# A nanobody against 7,8-dihydroneopterin aldolase

The starting design is a nanobody (VHH) whose three CDR loops rest on helices and a neighboring strand of 7,8-dihydroneopterin aldolase/epimerase/oxygenase from an unclassified Nitratiruptor. The structures and binding effects described here may be plausible, but they are computed and have not been measured.

Target sequence: MEYTIRLEQLYFDAIIGILPQERSNPQPLEIFLEVVYEKKEDFVDYALLETLILHHFQERRFQLLEEALEETLFLIKKRFPSVKKATMRIKKPTILSHCVPSVSLSLNFS

Starting nanobody: QVQLQESGGGLVQAGGSLRLSCAASGRTLYIIAMGWYRQAPGKERELVATIDVEDILKYADSVRGRFTIARDNAKNTVYLQMNSLNPEDTAVYYCNAKRIYNRRGETENYWGQGTQVTVSS

Co-folded model of the target and the binder:
Amino acid sequence: MEYTIRLEQLYFDAIIGILPQERSNPQPLEIFLEVVYEKKEDFVDYALLETLILHHFQERRFQLLEEALEETLFLIKKRFPSVKKATMRIKKPTILSHCVPSVSLSLNFS
Amino acid sequence: QVQLQESGGGLVQAGGSLRLSCAASGRTLYIIAMGWYRQAPGKERELVATIDVEDILKYADSVRGRFTIARDNAKNTVYLQMNSLNPEDTAVYYCNAKRIYNRRGETENYWGQGTQVTVSS
């Protein structure tokens, strides 16, 4: 039986981006994650998902959003082998004056 | 806010084994790493082994191949299996947990009271 876990509006500050001010100043991020997994005996723990993402972004200090998306989704699959599909969207709410830019990635591990 | 309870220390002859255990309680959400440090008399506290939330392991060179760290996520507990002990392993062993405490990812460390490990010749 398949289940979907969603982390909605995960907020934290991180060093991310290629602009000079981005390399030295943490900026707020808003992240959406959706994970589809096949439940057997183990559950995908959403509190652990949140902690994993937060830690990984703090450690990696990513330059590109695409890099952050790719690495993080594969890390989630590695940590939770029962995951079948995952979608992540990263928003930078404060980097632009007139809009909120975002990038997303969806992967099917089946 | 995080309490760490160590157990499993004691006196053992050289070549022997011990298994240390450390259970975390209290505000355990956002613990990103747990592990063991040790301090021998007159020396600085040194890293022995850690395991992080990504299952990345680190060992001091002096214990690699002899010590194994493992984690039980359901119990917020880490174990240190110490094999082939020698007198130089004699120290107080401290459990450590690292926890993120704010939205900027800043961390703080929590320490147990320590458990004595004594290896006799």
């Amino acid at each position: 039986m398949e289940y979907t876990i969603r982390l909605e509006q995960l907020y934290f500050d991180a060093i991310i981006g290629i602009l000079p001010q981005e390399r030295s100043n943490p900026q707020p991020l808003e992240i959406f994650l959706e994970v589809v997994y096949e439940k057997k005996e183990d559950f995908v723990d959403y509190a652990l998902l949140e902690t994993l993402i937060l830690h990984h972004f703090q450690e990696r200090r990513f330059q590109l959003l695409e890099e952050a998306l790719e690495e993080t989704l594969f890390l989630i699959k590695k940590r939770f082998p029962s995951v079948k599909k995952a979608t992540m969207r990263i928003k930078k709410p404060t980097i632009l004056s007139h809009c909120v830019p975002s990038v997303s990635l969806s992967l099917n591990f089946s | 806010q995080v309490q760490l309870q160590e157990s499993g220390g004691g006196l053992v002859q050289a070549g022997g084994s011990l298994r240390l255990s450390c259970a975390a309680s209290g505000r355990t959400l956002y613990i990103i790493a747990m592990g063991w440090y040790r301090q021998a008399p007159g020396k600085e506290r040194e890293l022995v082994a850690t395991i992080d939330v990504e299952d990345i392991l680190k060992y001091a060179d002096s214990v690699r191949g002899r010590f194994t760290i493992a984690r039980d996520n359901a119990k917020n507990t880490v174990y240190l299996q110490m094999n082939s002990l020698n007198p130089e392993d004699t120290a107080v062993y401290y459990c450590n947990a690292k926890r993120i405490y704010n939205r900027r990812g800043e961390t703080e460390n929590y320490w147990g009271q320590g458990t004595q490990v004594t290896v006799s010749s």

Numbering runs sequentially along each chain, not by an antibody scheme. In CDR1, Tyr30 hydrogen-bonds to target Glu50 and Ile32 lies against target His55. In CDR2, Val53 and Glu54 cover target Leu52 and His55. In CDR3, Ile100 meets target Leu54, while Arg103 and Arg104 form salt bridges with target Asp13 on the strand.

Each trial makes substitutions in the template, the best nanobody so far, and is compared with it.

## The loops along the His55 helix

What follows from combining E54T and R103V? Binder Glu54 touches target Leu52, His55 and Leu75 and hydrogen-bonds to His56, while binder Arg103 holds target Asp13 by a salt bridge and a backbone hydrogen bond. The pair ranks lower, and no reliable pose emerges. Both replacements are short, uncharged and beta-branched, so lost reach or charge at either site could be responsible.

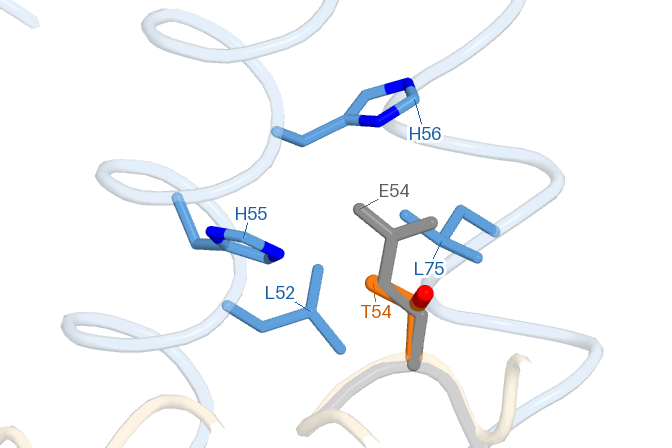
E54T beside target Leu52, His55, His56 and Leu75, with the old side chain gray, the new one orange and the target's residues blue. Here and below, any dashes link polar atoms that lie close in one sampled model; a bond that most other predictions lack is treated as absent in the text.

How do V53F, I100S and G105T fare together? Binder Val53 sits on target Leu52 and His55, with a backbone hydrogen bond to Arg79. Binder Ile100 covers target Leu54, and Gly105 grazes target Gln58. Predicted affinity decreases sharply, and the nanobody cannot be placed with confidence. Phenylalanine may crowd the helix, or serine may give up useful nonpolar contact.

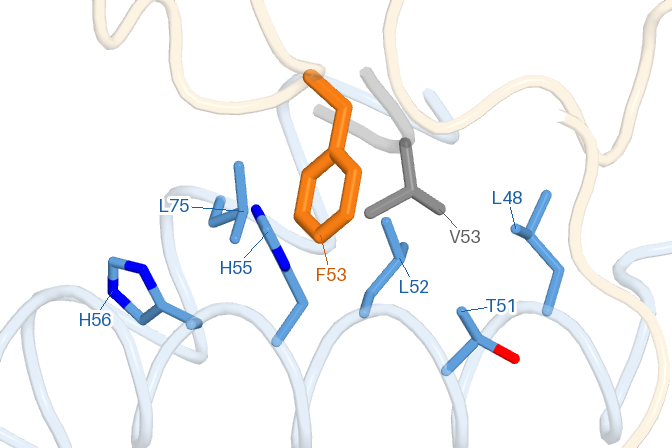
V53F among target Leu48, Thr51, Leu52, His55, His56 and Leu75.

What about I32L with D52G? Binder Ile32 rests on target His55, which binder Asp52 only brushes. This variant badly underperforms in silico and has no dependable pose. Leucine's different branching may fit poorly, or glycine may loosen CDR2.

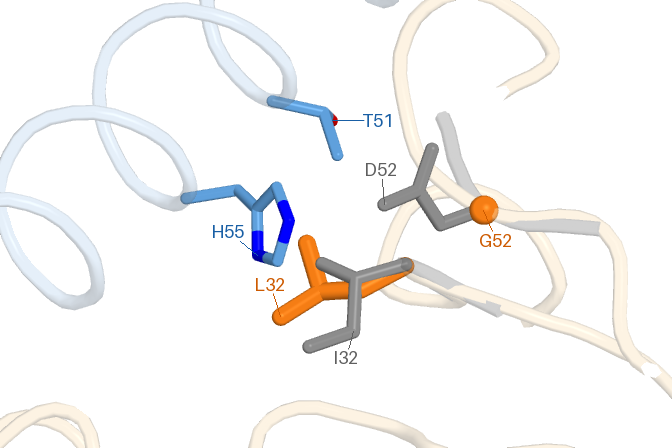
I32L and D52G near target Thr51 and His55, with the variant overlaid on the earlier pose.

What is the effect of Y30N, D52Y and V53P? These replace the binder's partner for target Glu50, a light contact with target His55, and the valine on target Leu52 and His55. The calculation strongly disfavors the set and leaves its position uncertain. Proline restricts the backbone and could distort CDR2, particularly beside a bulky new tyrosine, but no single cause is isolated.

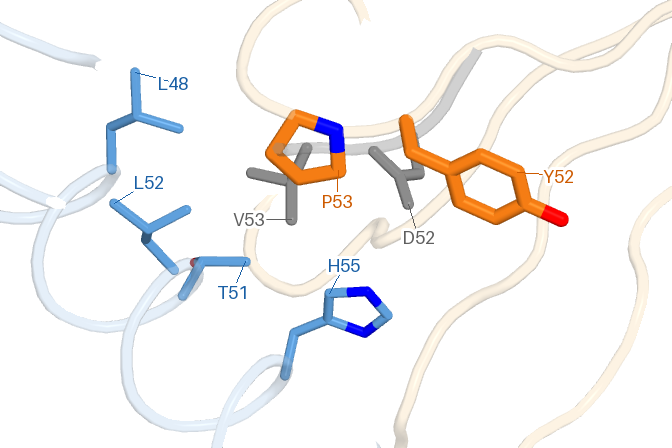
V53P and D52Y near target Leu48, Thr51, Leu52 and His55, superimposed on the earlier pose.

Where does the combination of Y30D, I32F and E54K rank? Binder Tyr30 bonds to target Glu50, Ile32 touches target His55, and Glu54 stretches across target Leu52, His55, His56 and Leu75. It ranks far lower, again without a trustworthy pose. Aspartate could repel target Glu50, and phenylalanine could be too large beside His55, so the result says little about the lysine itself.

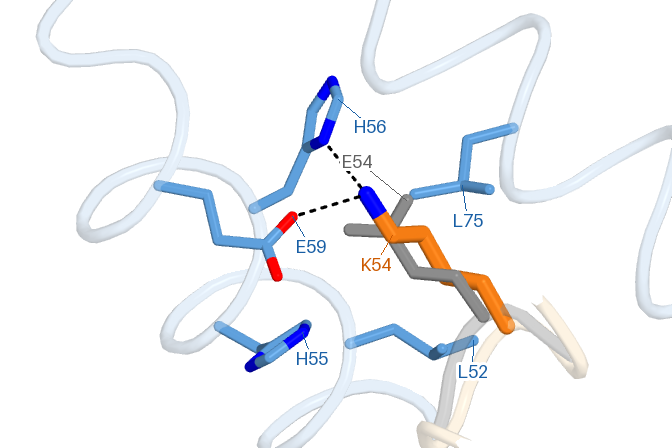
E54K with target Leu52, His55, His56, Glu59 and Leu75.

What does I32S do alone? The binder's isoleucine lies against target His55. The substitution is predicted to be beneficial, and this design becomes the template. Ser32 keeps the contact, and binder Asn73 gains a hydrogen bond to target Arg79. A small, polar side chain may let the nanobody settle more comfortably, which would fit the poor showing of the variants carrying leucine or phenylalanine here.

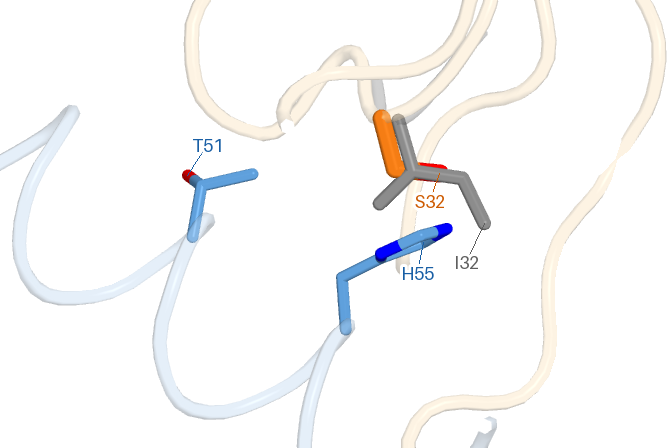
I32S beside target Thr51 and His55.

## The strand and the helix beside it

How does the interface respond to R103F? Binder Arg103 lies against target Asp13, forming both a salt bridge and a backbone-to-backbone hydrogen bond. Predicted affinity decreases steeply, and no convincing pose remains. A rigid, uncharged ring is probably a poor substitute for a flexible positive side chain next to this carboxylate.

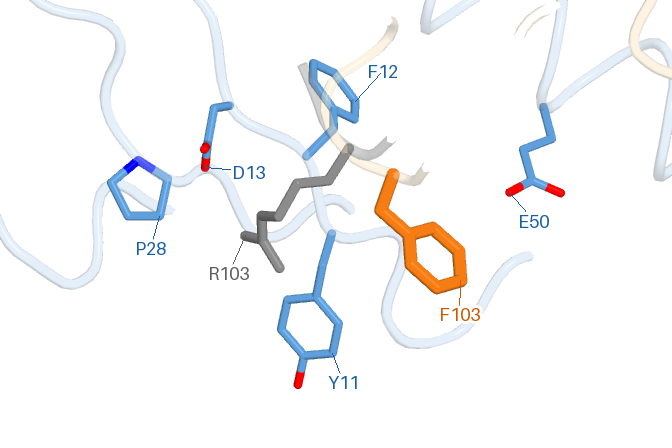
R103F near target Tyr11, Phe12, Asp13, Pro28 and Glu50, with the variant placed on the earlier pose.

What comes of pairing V53I with G105L? Binder Val53 touches target Leu52 and His55, while Gly105 hardly reaches target Gln58. The pair outperforms the template in silico by a wide margin and is carried forward.

Ile53 adds contact with target Thr51 and restores the backbone hydrogen bond to Arg79, absent in the preceding template. Leu105 spans target Phe12, Leu54 and Gln58, between strand and helix. The extra nonpolar burial probably outweighs losing binder Asn73's bond to target Arg79 and binder Arg104's contact with target Pro26, though the two substitutions' shares are unknown.

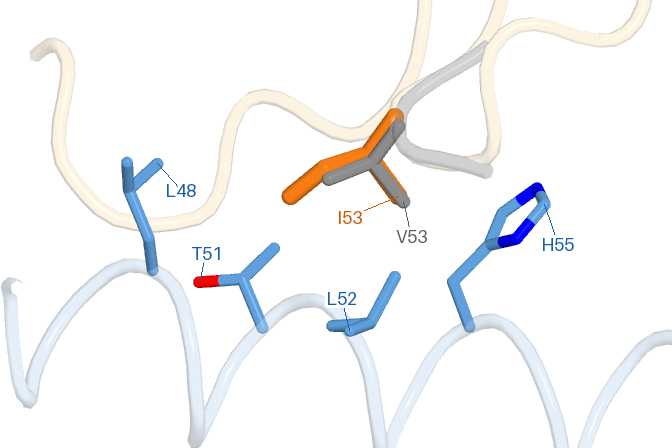
V53I against target Leu48, Thr51, Leu52 and His55.

## CDR1 and CDR3, on either side of target Leu54

What happens with L29H and Y30G? Binder Leu29 rests on target Ala47, and Tyr30 touches target Leu54 as well as bonding to Glu50. The combination is predicted to be neutral, so the template stays. His29 only skims target Ala47, while the backbone of Gly30 hydrogen-bonds to target Thr51. Either that bond compensates or the original side chains contribute little.

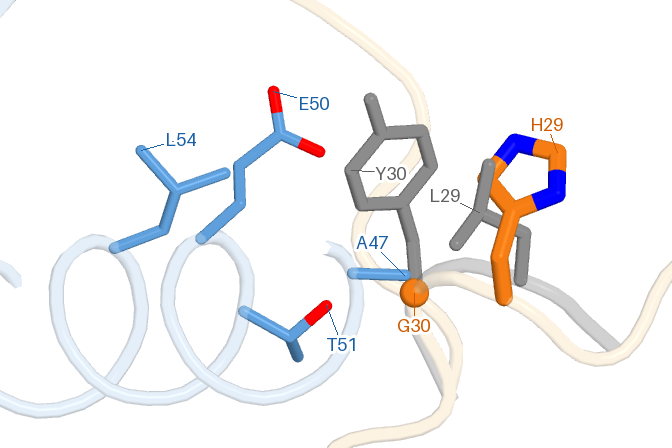
Y30G and L29H near target Ala47, Glu50, Thr51 and Leu54.

And L29V by itself? Binder Leu29's partner is target Ala47. The variant ranks about level with the template and is not adopted. Valine still reaches the alanine, and the tolerance of both valine and histidine suggests an undemanding position.

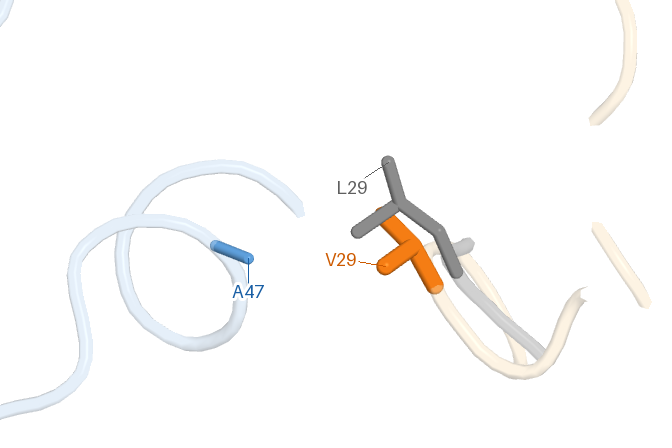
L29V next to target Ala47.

How does the calculation treat I53N, R103Y and L105I? Binder Ile53 covers target Thr51, Leu52 and His55, Arg103 pairs with target Asp13, and Leu105 lies on target Phe12, Leu54 and Gln58. The trio is strongly disfavored, with no well-defined pose. Asparagine puts a polar group on a leucine, tyrosine again brings a ring to the aspartate, and isoleucine changes the shape at 105. Any of these could hurt.

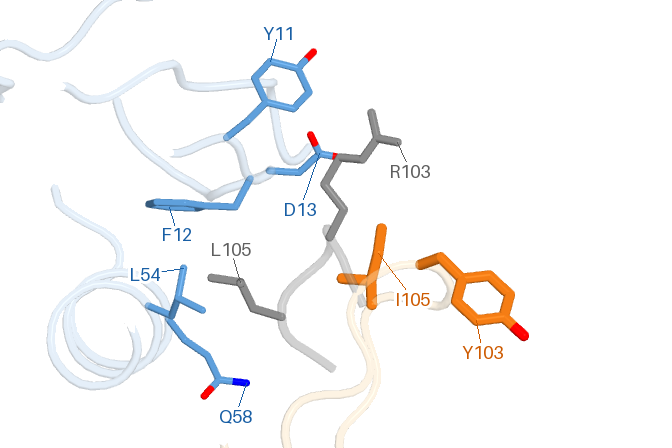
R103Y and L105I near target Tyr11, Phe12, Asp13, Leu54 and Gln58, overlaid on the earlier pose.

What does Y30G do without a partner? Binder Tyr30 contacts target Glu50 and Leu54, with a hydrogen bond to the former. Predicted affinity is essentially unchanged, and the template is retained. Gly30 now merely brushes target Thr51, without a backbone bond, so the tyrosine appears dispensable despite its contacts.

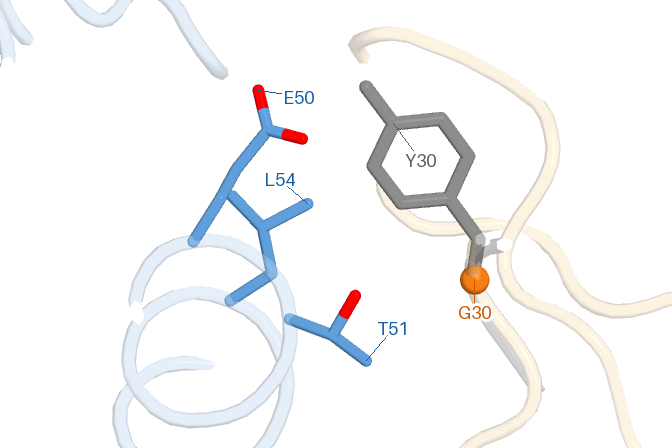
Y30G near target Glu50, Thr51 and Leu54.

What is the outcome of R104M? In this template, binder Arg104 lies against target Asp13. The substitution is predicted to be highly deleterious. Met104 finds no lasting partner and the pose shifts, costing binder Leu29 its contact with target Ala47 and binder Glu54 its hydrogen bond to target His55. The arginine's charge may help orient the nanobody, although its modest contact does not fully explain so large an effect.

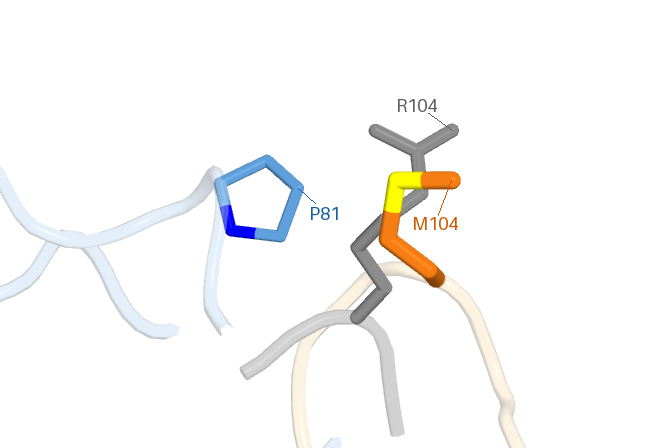
R104M and target Pro81, with the old binder laid onto the new pose.

## The surface around His55, His56 and Gln58

What results from E54V with L105G? Binder Glu54 hydrogen-bonds to target His55 and His56 and touches Leu75, while Leu105 covers target Phe12, Leu54 and Gln58. The design ranks much lower. Val54 touches target Leu52 and Leu75 but neither histidine, Gly105 barely reaches target Gln58, and binder Tyr30 comes off target Leu54. Lost hydrogen bonds and lost burial probably both matter.

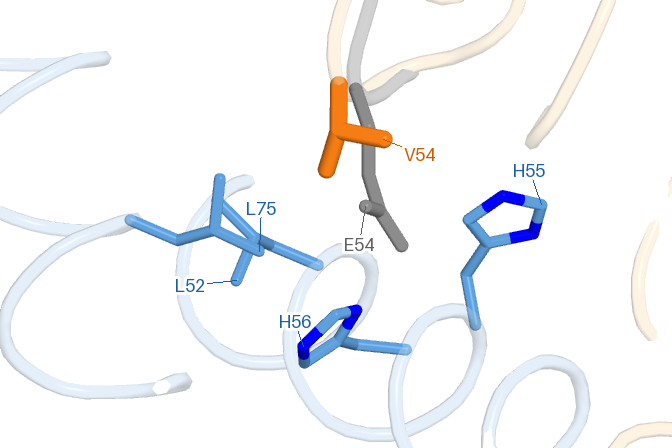
E54V with target Leu52, His55, His56 and Leu75.

How do Y30G, E54R and R103K perform as a set? Binder Tyr30 touches target Glu50 and Leu54, Glu54 engages both target histidines and Leu75, and Arg103 lies on target Asp13. Predicted affinity increases, and all three enter the template.

Arg54 extends across target Leu52, His55, His56, Glu59 and Leu75, keeping the hydrogen bond to His56. Lys103 preserves the backbone bond to target Asp13, and Gly30 grazes target Thr51. Since Y30G alone is neutral, the arginine's longer reach and positive charge near target Glu59 are an attractive explanation, but the lysine may contribute too.

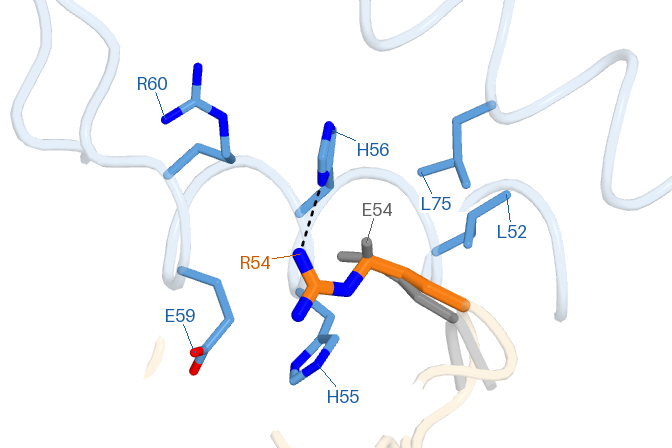
E54R among target Leu52, His55, His56, Glu59, Arg60 and Leu75.

What does R54Y make of this surface? Binder Arg54 runs from target Leu52 and Leu75 over both histidines to Glu59. The variant underperforms heavily in silico and is set aside.

Tyr54 keeps the hydrogen bond to target His56 and touches Leu52, His55 and Leu75, but misses Glu59. Binder Asp52 loses its hydrogen bond and contact with target His55, and Ile100 trades target Leu54 for Gln58. New contacts from binder Gly30 to target Thr51 and from Ile53 to target Leu48 do not compensate. The stiff ring may disturb how the neighboring loops sit.

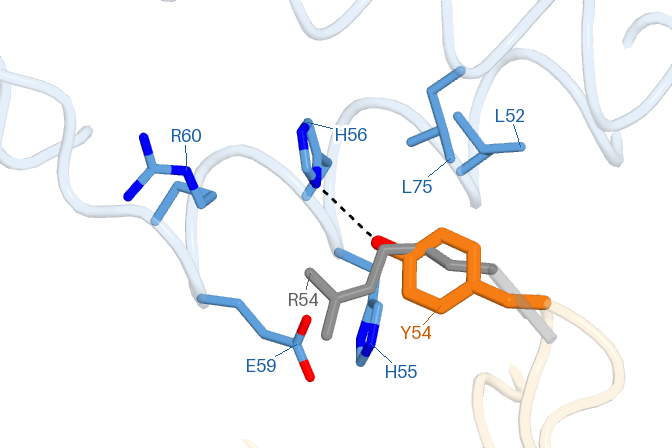
R54Y among target Leu52, His55, His56, Glu59, Arg60 and Leu75.

## What the target asks of a binder

The best design carries Y30G, I32S, V53I, E54R, R103K and G105L. It ranks far higher than the start, and its predicted interface is confident.

Final nanobody: QVQLQESGGGLVQAGGSLRLSCAASGRTLGISAMGWYRQAPGKERELVATIDIRDILKYADSVRGRFTIARDNAKNTVYLQMNSLNPEDTAVYYCNAKRIYNKRLETENYWGQGTQVTVSS

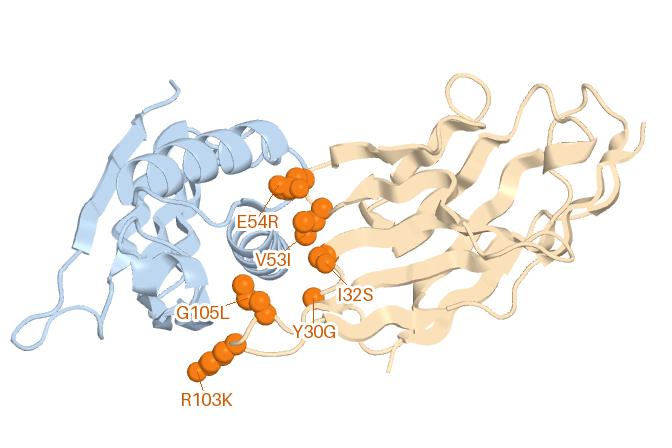
The whole final complex, with the target pale blue, the binder pale orange and side chains that differ from the start as orange spheres.

The predictions favor an interface centered on target His55, which binder Ser32, Asp52, Ile53, Arg54 and Ile100 all touch. They prefer a small residue at 32, with aspartate at 52 supplying a hydrogen bond. At 54, the favored design has a long, flexible side chain that bonds to target His56 and reaches Glu59.

The nonpolar patches appear to suit aliphatic side chains: binder Ile53 on target Leu52, Ile100 on target Leu54, and Leu105 between target Phe12, Leu54 and Gln58. Near target Asp13, the calculation favors keeping the backbone bond and a basic residue at 103, along with Arg104, even though that arginine is not among the final design's main contacts. Binder positions 29 and 30 look forgiving.

The clearest things to avoid, according to the predictions, are tyrosine at 54, phenylalanine at 103 and methionine at 104. Bulk at 32 or 52, short side chains at 54, and phenylalanine, proline or asparagine at 53 are also suspect, though they appear only alongside other substitutions.